Substitutions in a minibinder against an Arabidopsis Gnk2-homologous domain

The target is the Gnk2-homologous domain of putative cysteine-rich repeat secretory protein 20 from Arabidopsis thaliana.

Target sequence: YLQHKCIVSEGKYQPGSVYEKNLNIIIRASSAGDFRSGFDLVFRGKGSNFVTLMYQCRGDSYWSRCRSCYTTALSALRKRCSRNKGGIIWYDQCLMEISSIRN

Starting binder sequence: DIKRILSIILFFLKALKQSKKKFKKVIKKKAEKAEDEDDEEQIKNLKKNYKRLQKETFEFMIELLKKA

Predicted structure:
């Protein structure tokens, strides 16, 4: 862990909301992704329910380190920025952004 | 330790370069399949989100250098 930033201007989402459903869908999709490329961008929803997840780890194809960093970063981001629509977290082996919409 | 900080900054510079290439490919593919105003809005939002990630990562690297 190096640092995180919760994107407060995007606000928080409510438990059980459409936004939370979309977030869980993209988390599932990215978790099942191909970590060999070291990059993923997944998104779902429209308007105020739009959510994205993007992550980048080291450019080498060591997928198990990339998956480990992804799992750690996702857990930490969700804990540190609980129910925030947006947040960014930086590790010495990867970075992750969850974001809602424009601004 | 300055050597560790410089190594971390080098990693993030490489990560931003690699992610930019891959992000552009994803956006190009989505733009080629765009059919309506919702698709165009999604592309605009994805570009804004990537721009923010880039800005925030540069600011984070500057903060690391200040601690050195």
């Amino acid at each position: 862990y190096l640092q995180h930033k919760c994107i407060v201007s995007e606000g928080k989402y409510q438990p059980g909301s459409v936004y939370e459903k979309n977030l869980n869908i993209i988390i599932r999709a990215s978790s099942a992704g191909d970590f060999r490329s070291g990059f993923d961008l997944v998104f779902r929803g429209k308007g105020s329910n739009f959510v994205t997840l993007m992550y980048q780890c080291r450019g080498d194809s060591y997928w198990s380190r990339c998956r480990s960093c992804y799992t750690t970063a996702l857990s930490a981001l969700r804990k540190r920025c609980s129910r925030n629509k947006g947040g960014i977290i930086w590790y010495d082996q990867c970075l992750m952004e969850i974001s809602s919409i424009r601004n | 330790d300055i050597k560790r900080i410089l190594s971390i900054i080098l990693f993030f510079l490489k990560a931003l370069k690699q992610s930019k290439k891959k992000f552009k490919k994803v956006i190009k593919k989505k733009a080629e399949k765009a059919e309506d105003e919702d698709d165009e809005e999604q592309i605009k939002n994805l570009k804004k989100n990537y721009k923010r990630l880039q800005k925030e990562t540069f600011e984070f690297m500057i903060e690391l250098l200040k601690k050195a």

All structures here, and the outcomes judged from their interfaces, are computed rather than measured.

Candidate 1. With the starting binder as the reference, is F12->Y + Q18->K + L53->G harmful or helpful to the complex?

Result: Harmful, by prediction. Binder L53 lies against target M54, I88, L95 and E97, whereas glycine only grazes E97. Binder Y12 trades contact with target L2 for hydrogen bonds to the backbone of Y91 and C94, and K18 bonds to the backbone of target S37. Replacing a well-packed leucine with helix-weakening glycine plausibly outweighs these new bonds, though the substitutions are not tested separately.

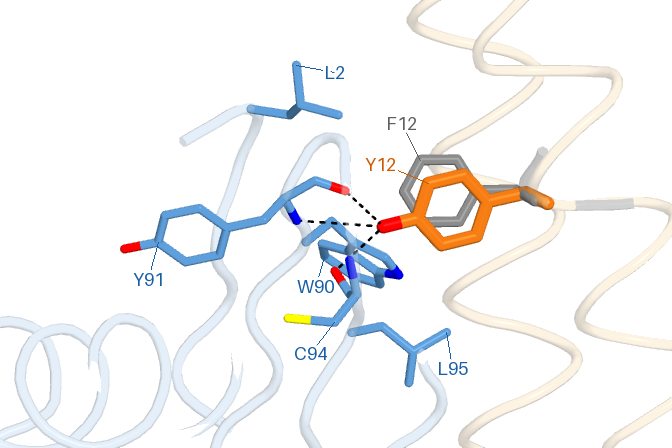
F12->Y near target L2, W90, Y91, C94 and L95, with the old side chain gray, the new one orange and target residues blue. Throughout, dashed lines are the polar contacts of just the one model drawn; the discussion ignores those that don't recur across predictions.

Candidate 2. Would R4->H + Q18->L + N49->Q make a stronger or a weaker binder?

Result: Neither; it seems equivalent in the prediction, so the reference stays. Binder Q49 hydrogen-bonds to target T52 and E97 in place of S99, and L18 settles against target Q56. However, H4 lacks the salt bridge that R4 makes with target D92. The gains and losses may cancel, or each may matter little.

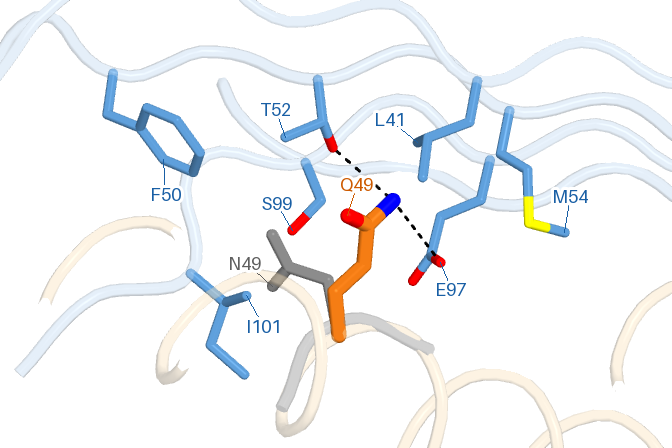
N49->Q beside target T52, E97, S99 and I101.

Candidate 3. Is the R52->Q variant worse at binding than the reference?

Result: No, it is predicted to be better, and it becomes the reference. In the binder's second helix, R52 forms salt bridges with target E10 and E97. Glutamine hydrogen-bonds to those same glutamates, keeps the contacts with target I7 and S99, and adds packing against I101. The shorter, neutral amide probably fits this spot better, a reminder that nearby acids need not call for a positive charge.

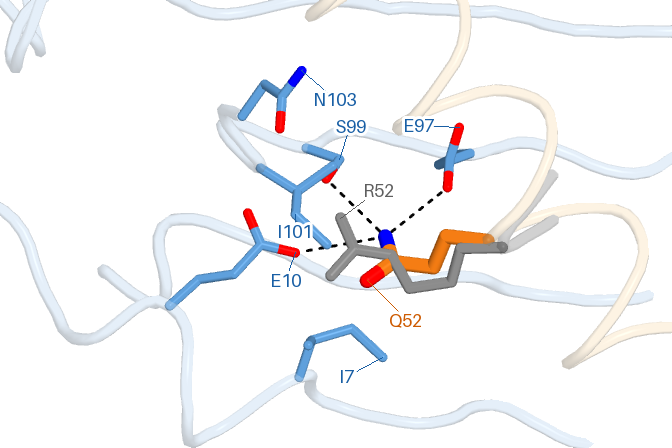
R52->Q among target I7, E10, E97, S99 and I101.

Candidate 4. Is the interaction likely to be reinforced by A15->M + S19->A + N49->S?

Result: No, it is predicted to be undermined. Binder M15 spreads over target Q56, C57, R58, C94 and L95, a patch alanine hardly reaches, and A19 preserves the contacts of S19. Binder S49 still bonds to target S99 but gives up packing there and contact with I101, while binder L46 parts from target L41. These losses may outweigh the methionine's gains, but no single cause is established.

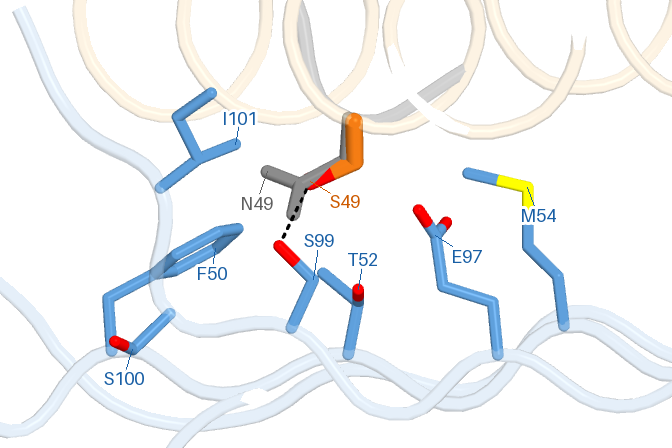
N49->S near target E97, S99 and I101.

Candidate 5. Does V26->K + N49->A + E56->H leave the target bound more firmly than the reference does?

Result: Yes, slightly more firmly in the model, and this becomes the reference. On the first helix, K26 stays against target L41 while adding a hydrogen bond to its backbone and a salt bridge to target D40. That may compensate for A49, which loses the hydrogen bonds to target S99 and I101, and for H56, which still rests on target K5, I88 and W90 but has no salt bridge to K5.

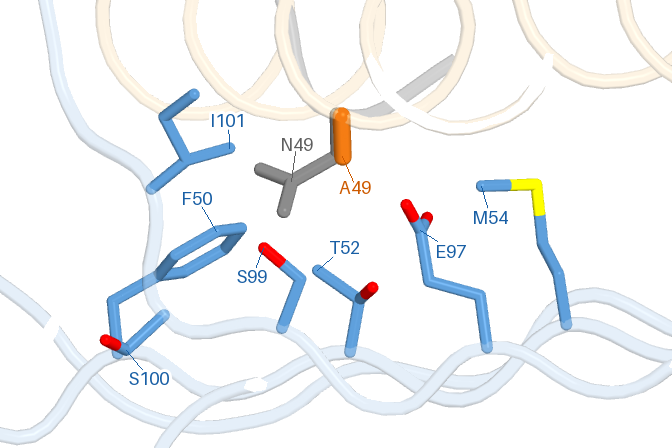
N49->A near target T52, M54, E97, S99 and I101.

Candidate 6. Would the A15->T + F23->T + L46->N variant bind less well than the reference?

Result: Yes, far less well, according to the prediction. Binder F23 covers target L41 and M54, while the smaller threonine scarcely meets the target. Binder N46 gains a hydrogen bond to target T52 but puts a polar amide against target L41 and F43. Poorer coverage of this hydrophobic patch is the likely cost, despite new packing of T15 against target Q56 and L95.

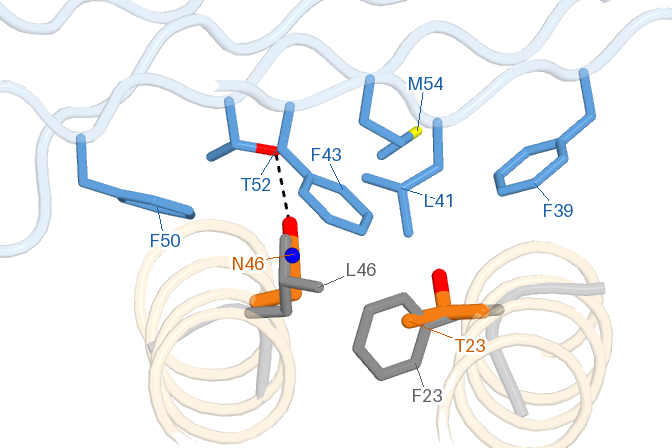
L46->N and F23->T around target F39, L41, F43, T52 and M54.

Candidate 7. Is Q18->N harmful or helpful to the complex?

Result: Neither; it is computed to be roughly neutral and is not kept. Binder Q18 only brushes target Q56, C57 and G59, and the shorter asparagine only brushes Q56. Neither amide appears to contribute much at this edge of the interface.

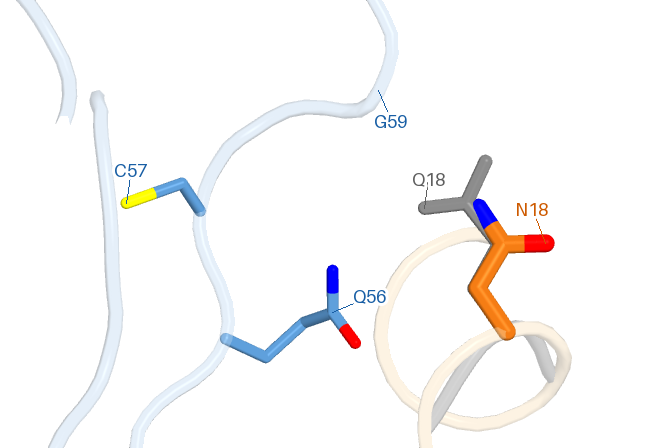
Q18->N beside target Q56, C57 and G59.

Candidate 8. Would F11->I + Y50->F + H56->E make a stronger or a weaker binder?

Result: Neither; its modelled binding seems equivalent, and the reference stands. Binder E56 restores the salt bridge to target K5, and binder F50 reaches target F39 as well as M54. In exchange, I11 keeps target R58 but loses D92, Q93 and C94, which the larger ring covers. The effects may offset one another.

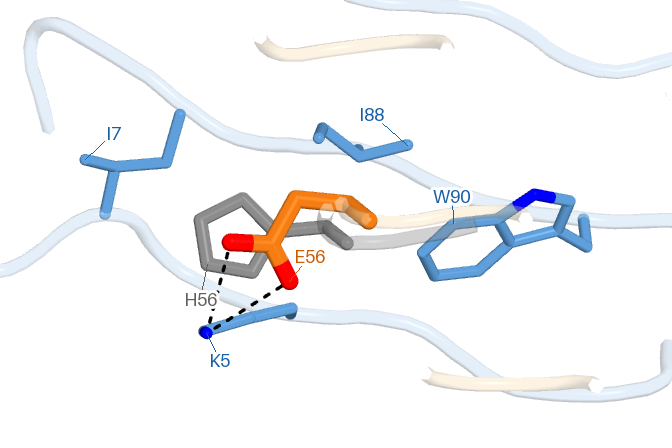
H56->E beside target K5, I7, I88 and W90.

Candidate 9. Is the F11->I + K44->E + T57->S variant worse at binding than the reference?

Result: Yes, it is predicted to be worse. Binder I11 again meets only target R58, and E44 loses the lysine's contact with target N103. Binder S57 retains both packing and hydrogen bonding with target W90. Binder N45 also lets go of target R102 and N103, so a looser hold on the target's C-terminal end may compound the reduced coverage at position 11.

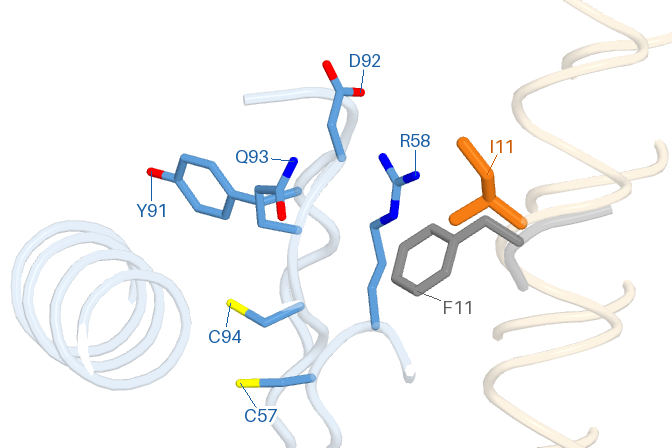
F11->I near target R58, D92, Q93 and C94.

Candidate 10. Is the interaction likely to be reinforced by L53->N?

Result: No, the model suggests it is undermined. Asparagine touches target M54 and hydrogen-bonds to E97, but abandons the leucine's packing against target I88 and L95. As a lone substitution, this is good evidence that polar bonding does not replace hydrophobic contact here, and it supports the suspicion about glycine in candidate 1.

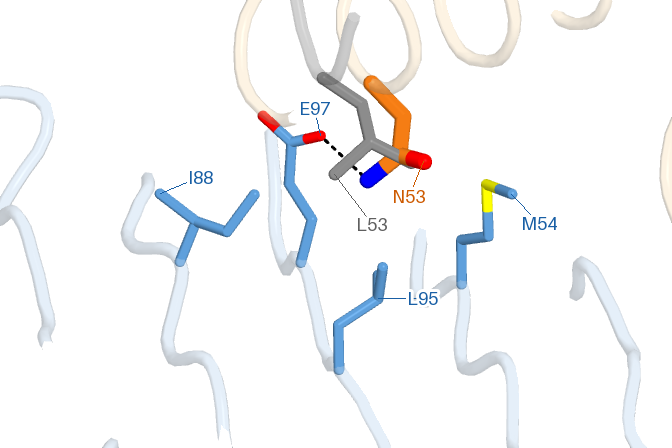
L53->N among target M54, I88, L95 and E97.

Candidate 11. Does I8->L + N45->G + L46->M leave the target bound more firmly than the reference does?

Result: No, about as firmly by prediction, so nothing is carried forward. Binder L8 keeps target L2 and adds D92, while M46 stays on target L41 and F43 but leaves target F50. Binder G45 largely surrenders the asparagine's contacts, perhaps offset by a new salt bridge from binder E41 to target R102. A flexible hydrophobic side chain seems acceptable at position 46.

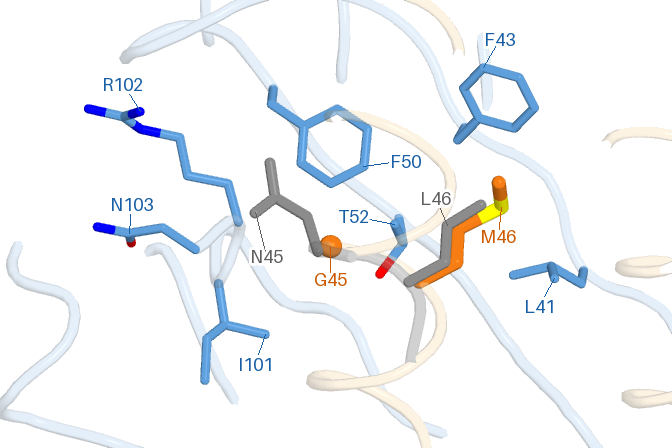
L46->M and N45->G near target L41, F43, F50, R102 and N103.

Candidate 12. Would the Q18->Y + Q42->I + K48->D variant bind less well than the reference?

Result: Yes, it is expected to bind less well. Binder I42 and D48 still lie against target F43 and I101, respectively, but the hydrogen bonds to the target backbone at G45 and R102 disappear. Neither new side chain can normally donate such a bond, which may explain the decline. Binder Y18 gains contact with target G59, but its own effect is unresolved.

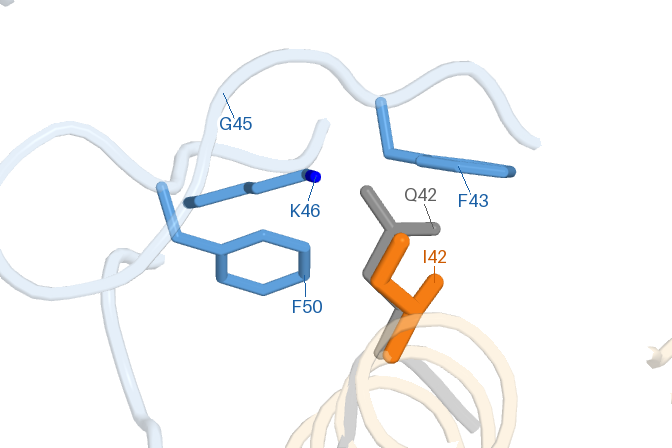
Q42->I beside target F43, G45, K46 and F50.

Candidate 13. Is R4->W + F11->R + H56->Q harmful or helpful to the complex?

Result: Harmful, as modelled. Binder W4 loses the salt bridge to target D92 and makes almost no contact. Binder R11 takes over that bridge but brings its positive charge close to target R58 and sheds much of the ring's packing. Since binder Q56 keeps the histidine's packing and adds a hydrogen bond to target K5, positions 4 and 11 are the likelier causes.

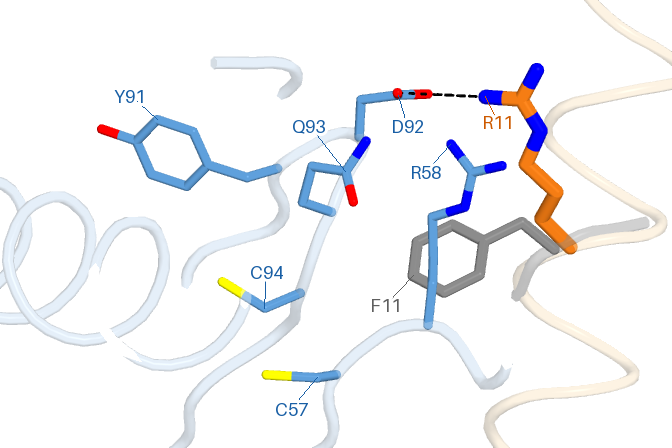
F11->R near target R58, D92, Q93 and C94.

Candidate 14. Would K22->H + L46->W + L53->W make a stronger or a weaker binder?

Result: Far weaker, it seems from the prediction. Despite their size, binder W46 loses contact with target F50, and W53 exchanges target I88 for M54. Binder H22 loses the lysine's hydrogen bond to the backbone of target S37. Other contacts shift along the first helix, suggesting that the bulky rings disturb how the whole binder sits.

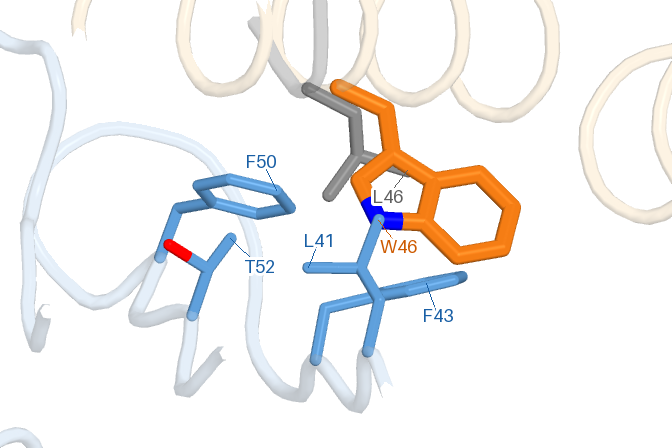
L46->W among target L41, F43, F50 and T52.

Candidate 15. Is the F12->L + A15->M + Q18->N variant worse at binding than the reference?

Result: No, it is predicted to be slightly better, and it becomes the reference. Binder M15 again spans target Q56, C57, R58, C94 and L95. The smaller L12 keeps target W90 but releases L2 and L95, and binder F11 now reaches L2. With Q18->N neutral alone, the gain probably comes from position 12, position 15 or both. Leucine may make room for methionine, which sits beside F12 in the less favorable candidate 4.

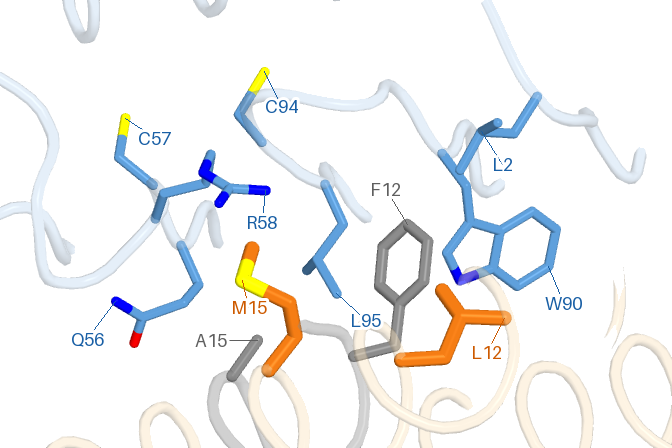
A15->M and F12->L near target L2, Q56, R58, W90, C94 and L95.

The best design overall is candidate 15, predicted to bind far better than the start. It carries F12->L + A15->M + Q18->N + V26->K + N49->A + R52->Q + E56->H.

Final binder sequence: DIKRILSIILFLLKMLKNSKKKFKKKIKKKAEKAEDEDDEEQIKNLKKAYKQLQKHTFEFMIELLKKA

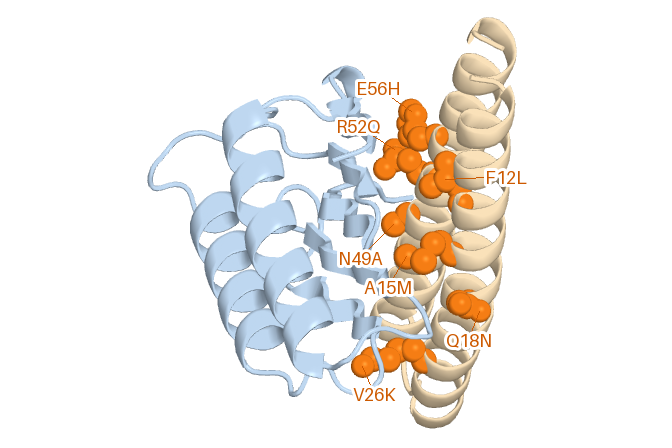
The final complex, with the target pale blue, the binder pale orange and side chains that differ from the start as orange spheres.

The predictions favor well-fitted hydrophobic side chains on both binder helices: L53 against target M54, I88 and L95, F23 against target L41, and L46, or perhaps methionine, against target L41 and F43. Binder F11, L12 and M15 cover the region around target R58, W90 and L95. Binder T57 and F60 also meet target W90, though their importance is not isolated.

Among polar contacts, the clearest preference is glutamine at binder position 52, facing target E10, E97 and S99. Lysine at 26, opposite target D40, and hydrogen-bond donors at 22, 42 and 48 have support only from combined substitutions. Binder positions 18, 49 and 56 appear more tolerant.

The predictions disfavor asparagine at binder position 53. Less certainly, because other substitutions accompany them, they argue against glycine at 53, small polar residues at 23 and 46, tryptophan at 46 and 53, and a positive charge at 11 beside target R58.